# Changes to a minibinder against a TerB family protein

The target was a TerB family tellurite resistance protein from Bacteroidales.

Target sequence: MKVNFDKTFKDCFGNEVVNDKTGKATNIAESLCMVIFNLNSMGGVPLPPDKKYALHKICQKIACSPGEVELTTEEGTLLKEIAAEAYSCGAYGQVADIIENNV

Starting binder sequence: STKQMVMAFNAEAHAIIDDLHRELEKMKKAGAGQEAKAKVVEKYEKKLLKLFMKVYRELKKEGDSEMIMHLEIPHKQASKEAEYHLREA

Modelled complex:
């Protein structure tokens, strides 16, 4: 499936979420890459090496693609699981909607 | 940079949790009781919280709310991992 994460987070009123320090809108692809890059466990369970490597490859695809990335169904499911653990309700929903809208 | 502070925290938090895991494994082999293990986990969780607060205060001074989120995520993950190791010990 083709998915485009190069979008900005919105608040509950549809306004862009802005980084207080830089004044720039918070980019979903950049946020996801930061989450994935620093991930050591899920649900408290340490990640096995093969899953860490799979996540590294997903992170590389998102970081290196200006726009759409090609994801397998398994990769899309894994990203939704990561987002569910890492993000609040509104941020998770926006990530999940991006993934589901391309299915 | 604020990104470098968060990355350093993640590495240090991981090291703290690794130390906790090794200590709990030694206690398991020695037949330590669950209350003794829980007190060790509390010690490491306090150490983790102290490290978190140090970086959090710096990020708050910088006004970097995005990096505060990226600090909070690994702190929460490390806390859950500590509780997992307690259950498995």
């Amino acid at each position: 499936m083709k998915v485009n994460f190069d979008k900005t987070f919105k608040d509950c009123f549809g306004n862009e979420v802005v980084n207080d320090k830089t004044g720039k809108a918070t980019n979903i692809a950049e946020s996801l890459c930061m989450v994935i890059f620093n991930l050591n466990s899920m649900g408290g369970v340490p990640l096995p090496p093969d899953k860490k490597y799979a996540l590294h490859k997903i992170c590389q695809k998102i970081a290196c693609s200006p726009g759409e990335v090609e994801l397998t169904t398994e990769e899309g499911t894994l990203l939704k699981e990561i987002a569910a653990e890492a993000y609040s309700c509104g941020a998770y929903g926006q990530v999940a909607d991006i993934i589901e809208n391309n299915v | 940079s604020t990104k470098q502070m968060v990355m350093a925290f993640n590495a240090e938090a991981h090291a703290i949790i690794d130390d906790l895991h090794r200590e709990l494994e030694k206690m398991k082999k020695a037949g330590a009781g669950q209350e003794a293990k829980a007190k060790v986990v509390e010690k490491y969780e306090k150490k983790l919280l102290k490290l978190f607060m140090k970086v959090y205060r710096e990020l708050k001074k910088e006004g970097d709310s995005e990096m505060i989120m990226h600090l909070e995520i690994p702190h929460k993950q490390a806390s859950k991992e500590a509780e997992y190791h307690l259950r498995e010990a």

All structures and outcomes described here were predicted by computation, and none was measured in an experiment.

## H70W

Predicted affinity fell with H70W. In helix 3 of the binder, H70 had rested against the target's S31 and M34. The mutant could not be placed on the target with confidence, perhaps because tryptophan's double ring was too large for that spot.

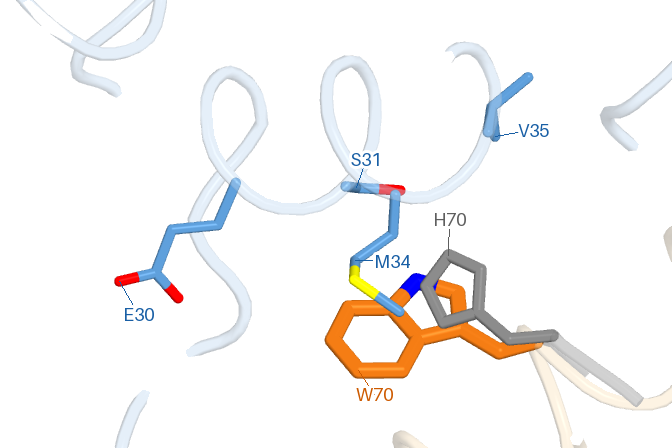
H70W beside target residues E30, S31, M34 and V35, with the old side chain gray, the new one orange and the target's residues blue. In every panel, a dashed line is a polar contact in that particular model; only those that persist from model to model count as bonds in the text.

## E66D

E66D raised predicted affinity and became part of the parent sequence. In helix 3, the binder's glutamate had hydrogen-bonded to target N19. Aspartate, one carbon shorter, bonded to and lay against both N19 and T26. Binder S65 also gained hydrogen bonds to target N19 and the D20 backbone, suggesting that the shorter side chain let the helix settle closer to this target loop.

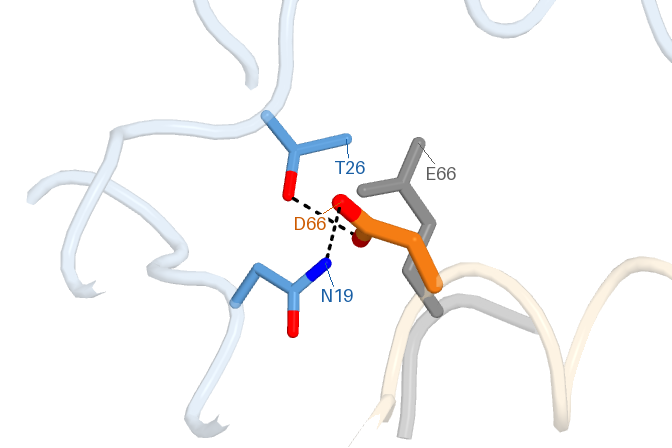
E66D with target residues N19 and T26.

## M7F

M7F left predicted affinity about where it was and was not kept. Methionine and phenylalanine at this helix 1 position both leaned on target F37, and the aromatic ring seemed to add little. Binder S65 lost its backbone hydrogen bond to target N19.

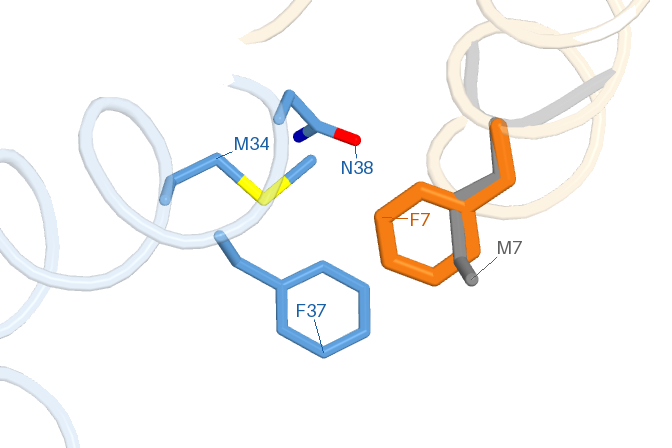
M7F near target residues M34, F37 and N38.

## A11W

With A11W, predicted affinity held steady, and the parent sequence stayed as it was. Neither residue made lasting contact with the target from this site in helix 1, which probably explained why so much added bulk mattered so little.

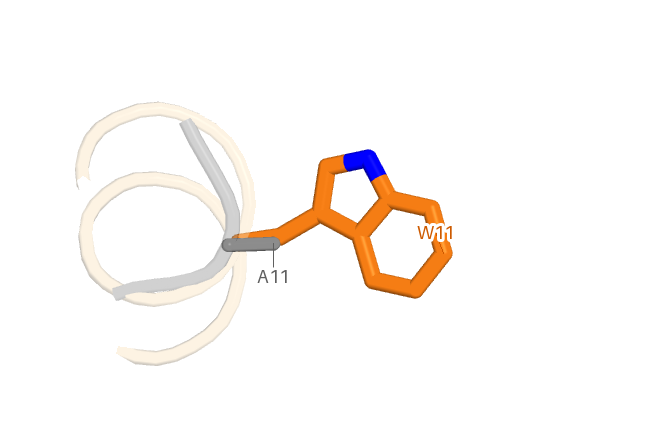
A11W, with no target residue close enough to be drawn.

## H70G

H70G lowered predicted affinity sharply, and no reliable complex emerged. Glycine removed the side chain that had covered target S31 and M34, and may also have loosened helix 3. Together with the tryptophan mutant, this suggested that the site suited a medium-sized side chain.

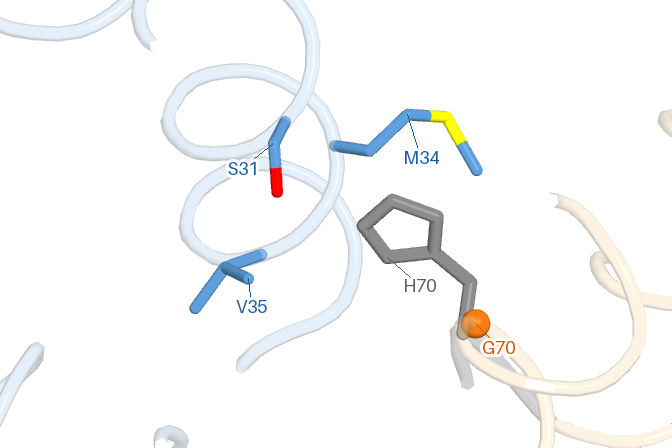
H70G laid onto the parent's pose, near target S31, M34 and V35.

## D66E/Q77R/E81A

Predicted affinity fell steeply for D66E/Q77R/E81A, whose binding geometry was uncertain. In the parent's helix 3, D66 had hydrogen-bonded to target N19 and T26, Q77 had grazed target residues N38 to S41, and E81 had bonded to target S41 while touching G44. Lost hydrogen bonds or crowding by arginine could each have contributed.

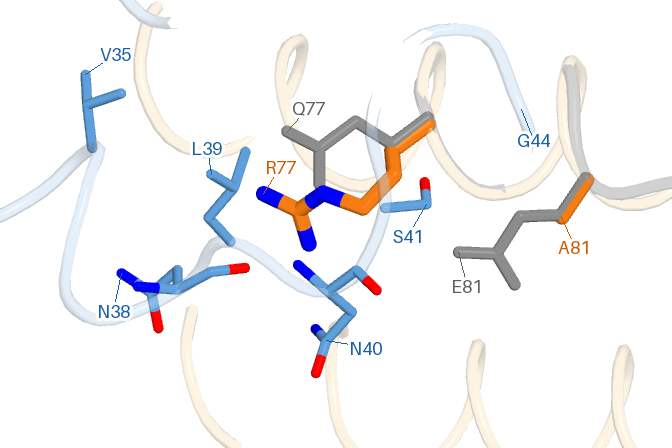
Q77R and E81A laid onto the parent's pose, with target V35, N38 to S41, and G44.

## T2N/M7F/A30K

Predicted affinity rose with T2N/M7F/A30K, and all three helix 1 changes entered the parent sequence. Both before and after, binder position 2 only brushed target K21, position 7 lay against target F37, and position 30 had no persistent partner. These contacts did not explain the gain, and M7F alone had been neutral.

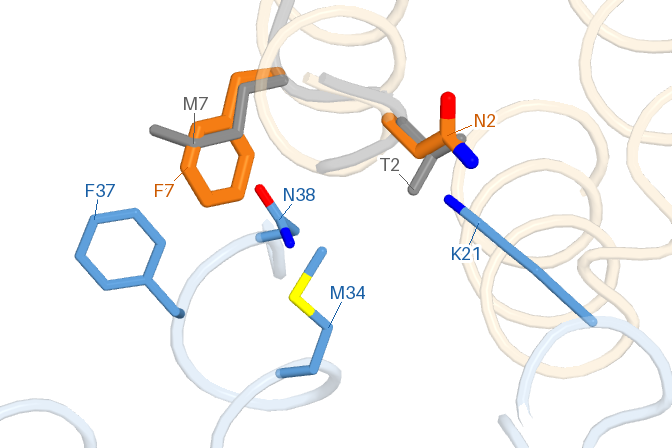
M7F and T2N with target K21, M34, F37 and N38.

## G63W

G63W brought a large fall in predicted affinity. G63, in the binder loop between helices 2 and 3, had made a backbone-to-backbone hydrogen bond with target K21. The mutant had no dependable placement. Glycine can adopt backbone angles that other residues resist, and this turn may have needed them.

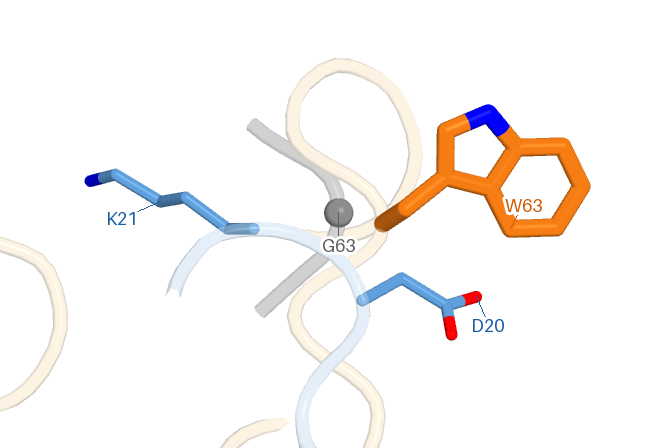
G63W beside target D20 and K21.

## E62W/S65M/E81Q

For E62W/S65M/E81Q, predicted affinity dropped far below the parent's, with no convincing bound arrangement. Binder E62, in helix 2, had formed a salt bridge with target K21. In helix 3, S65 had hydrogen-bonded to target N19 and D20, and E81 to target S41. Tryptophan and methionine were unlikely to reproduce those polar side-chain contacts, although no single change could be blamed.

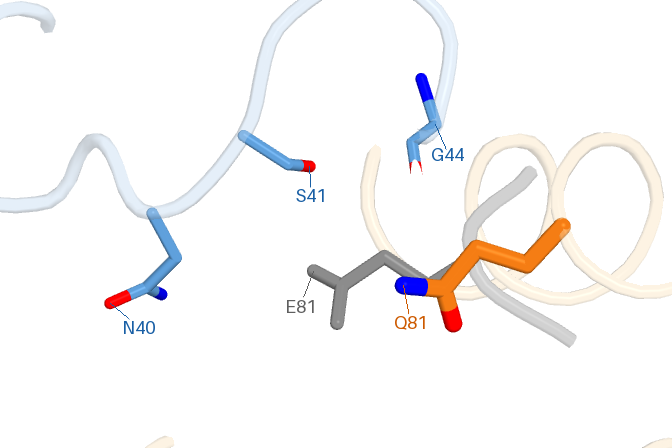
E81Q laid onto the parent's pose, near target N40, S41 and G44.

## D66E

Restoring glutamate with D66E made predicted affinity fall. Binder E66 still bonded to target N19 and touched T26, but the hydrogen bond to T26 disappeared, as did both bonds from binder S65 to N19. This mirrored E66D: with the charge unchanged, side-chain length appeared to govern the local network.

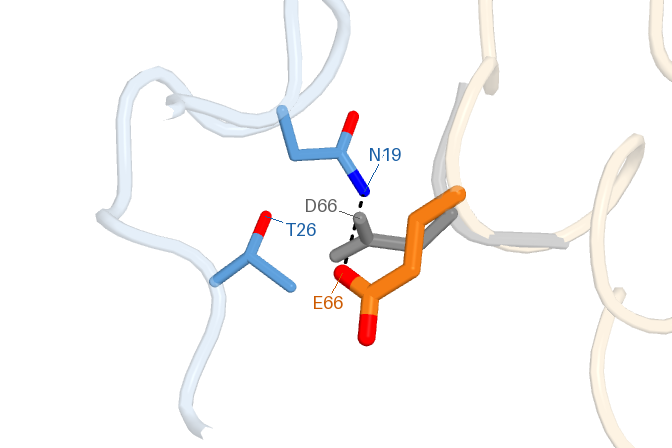
D66E with target N19 and T26.

## G63L

Predicted affinity fell heavily with G63L. No trustworthy complex remained to show whether the binder loop kept its backbone bond to target K21. Leucine is much smaller than tryptophan yet also fared badly, supporting the idea that the turn depended on glycine.

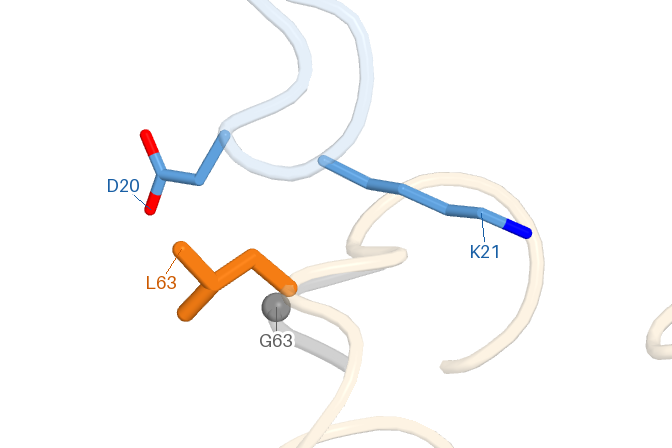
G63L laid onto the parent's pose, beside target D20 and K21.

## E81Y

E81Y greatly reduced predicted affinity and left the binder's placement unresolved. Binder E81 had hydrogen-bonded to target S41 and nestled against S41 and G44. Tyrosine can form hydrogen bonds too, but its rigid, uncharged ring probably fitted this target loop poorly.

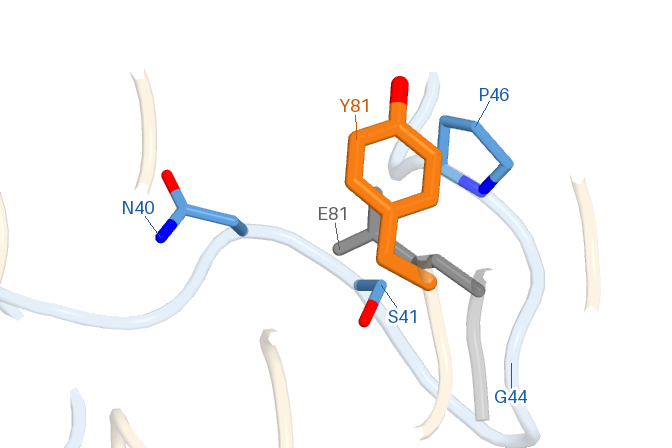
E81Y with target N40, S41, G44 and P46.

## G63N/S65W/K80N

A steep fall in predicted affinity followed G63N/S65W/K80N, and the complex could not be modelled confidently. The mutant replaced the loop glycine that bonded to target K21 and the serine that bonded to target N19 and D20. It also lost helix 3's K80, which had touched target G43 and formed a salt bridge with E85, something neutral asparagine cannot do. Any of the three could have mattered.

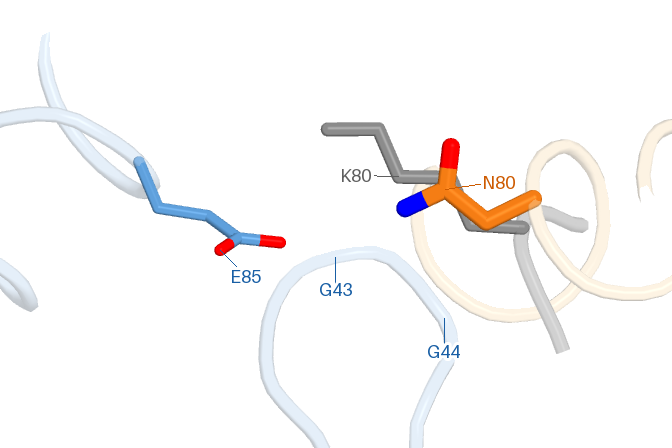
K80N laid onto the parent's pose, with target G43, G44 and E85.

## K76I

K76I sent predicted affinity far down, with no well-defined binding mode. From helix 3, binder K76 had hydrogen-bonded to the backbone of target E85. Isoleucine's short, branched side chain has no hydrogen-bond donor, so losing that link was a plausible cause.

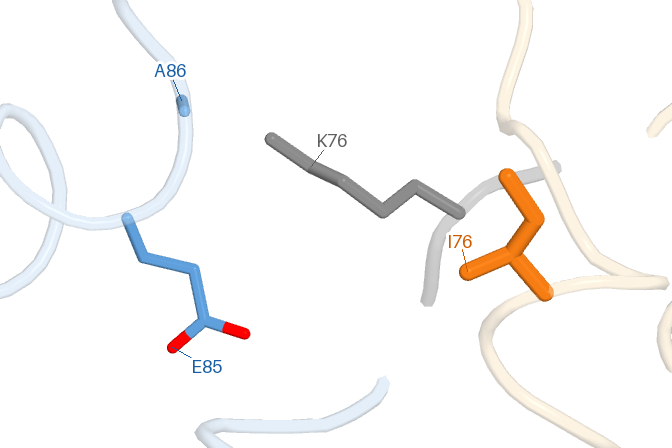
K76I laid onto the parent's pose, near target E85 and A86.

## K3N

Predicted affinity fell a long way with K3N, and the binder's position became uncertain. K3, in helix 1, had only skimmed target M34, a contact too light to explain so large a loss.

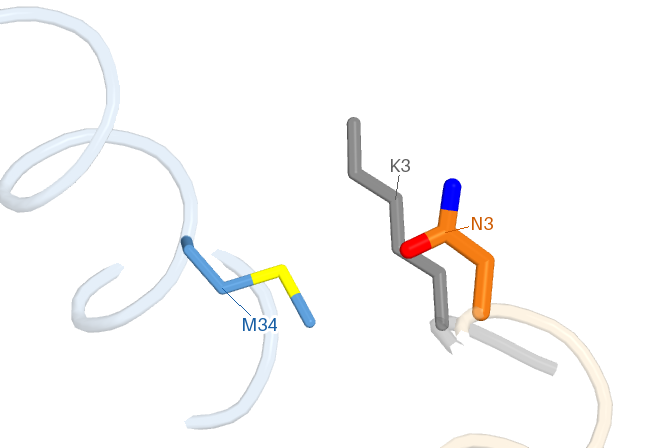
K3N laid onto the parent's pose, beside target M34.

## N2E/K3W/E62D

N2E/K3W/E62D cut predicted affinity severely and gave no reliable complex. Binder N2 and K3 had made glancing contact with target K21 and M34, respectively, while binder E62 had paired with the charge of K21. Aspartate may have been too short for that salt bridge, but replacing K3 alone had already been costly, so the cause stayed open.

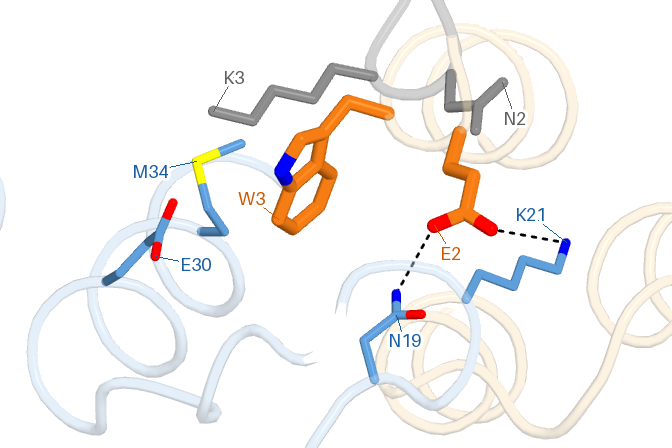
N2E and K3W with target N19, K21, E30 and M34.

## P74G

Predicted affinity rose greatly with P74G, which joined the parent sequence. Neither residue at this helix 3 position had steady contact with the target. Elsewhere, binder Q77 gained a hydrogen bond to the backbone of target N38. Binder N10 exchanged its bonds to the N38 backbone and N40 for packing and a hydrogen bond with the N38 side chain.

Proline tends to kink a helix, so removing it may have let the binder seat itself better. Glycine is itself a poor helix former, and the benefit may have come mainly from losing proline.

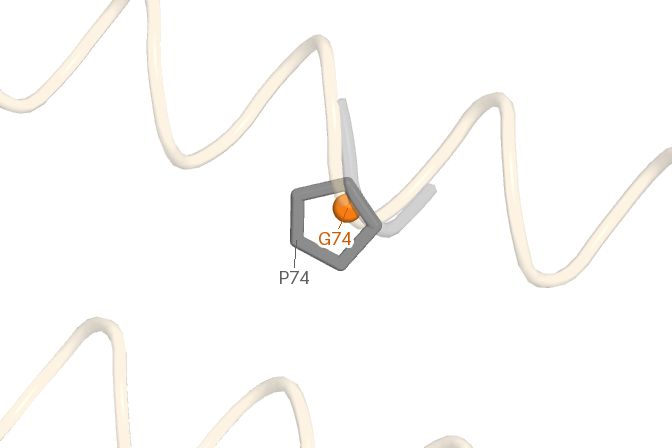
P74G, with no target residue near enough to be drawn.

## D64E/D66Q/Y84F

D64E/D66Q/Y84F lowered predicted affinity. In the binder loop, D64 had bonded to target N19 and touched K21, whereas E64 held no stable contact. Binder Q66 kept only packing against target T26, and the bonds from binder G63 to K21 and S65 to N19 vanished. A salt bridge appeared between binder K3 and target E30.

In helix 3, F84 covered target G44, V45 and P46 as tyrosine had, so the disrupted loop network seemed the likelier cause.

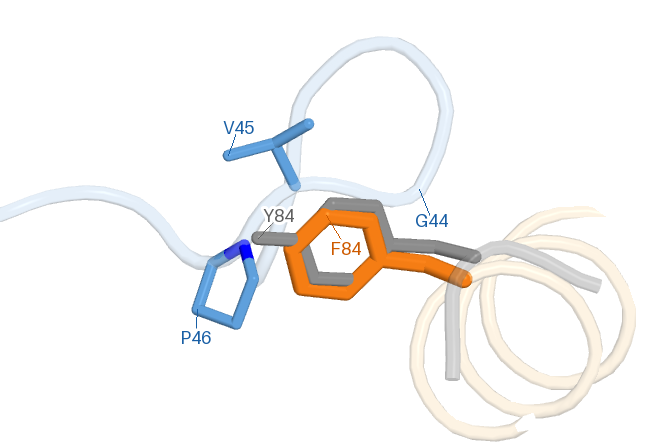
Y84F against target G44, V45 and P46.

## N10T/D66E/Q77N

With N10T/D66E/Q77N, predicted affinity fell sharply. Binder T10 still touched target N38, and E66 still touched target T26, but both positions lost their hydrogen bonds. Binder Q77 had bonded to the target backbone at N38, N40 and S41, while the shorter N77 scarcely reached L39, S41 and E85. The fall probably reflected these losses, in unknown shares.

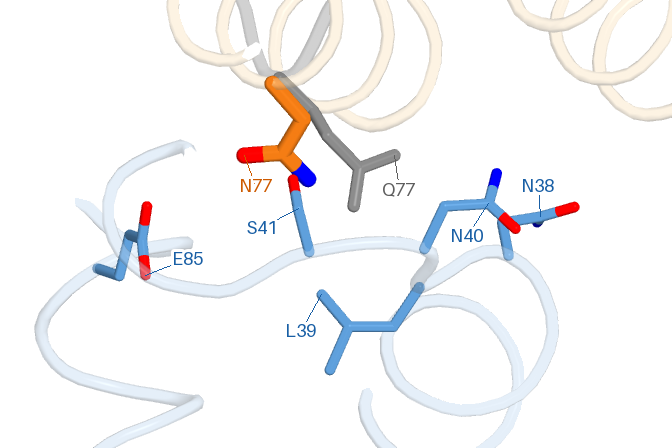
Q77N with target N38, L39, N40, S41 and E85.

## The final design

The best design was the P74G mutant, which carried T2N/M7F/A30K/E66D/P74G relative to the start. Its predicted affinity was far higher than the starting binder's, and its interface was modelled with confidence.

Final sequence: SNKQMVFAFNAEAHAIIDDLHRELEKMKKKGAGQEAKAKVVEKYEKKLLKLFMKVYRELKKEGDSDMIMHLEIGHKQASKEAEYHLREA

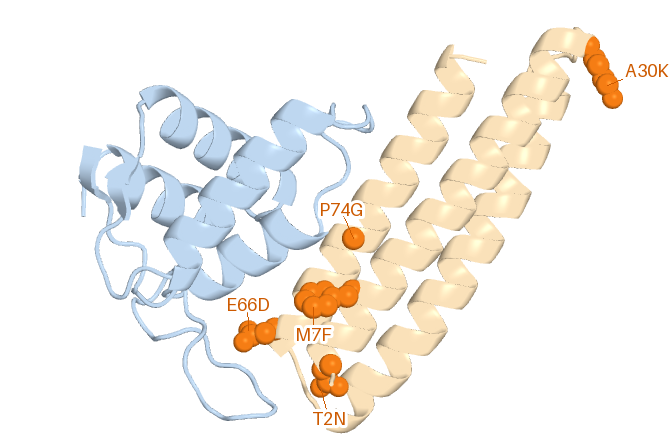
The whole final complex, with the target pale blue, the binder pale orange and the side chains that differ from the start as orange spheres.

## What this target wanted from a binder

The predictions favored a closely fitted polar network against target N19, D20, K21 and T26. The binder supplied an acid at E62, glycine at 63, and short hydrogen-bonding side chains at D64, S65 and D66. Aspartate outperformed glutamate at 66 in both directions of the swap.

Along target N38 to G44 and at E85, the favored designs used the amides of binder N10 and Q77, the acid E81, and the lysines K76 and K80. Packing came from binder V6, F7, M67 and H70 around target M34, I73 on target A86, and aromatic Y84 over target G44 to P46. Several of these positions were never changed alone, so their roles were inferred from contacts.

The predictions also favored keeping binder K3 and replacing proline at 74 with glycine. They disfavored bulky residues at 63, glycine or tryptophan at 70, isoleucine at 76 and tyrosine at 81.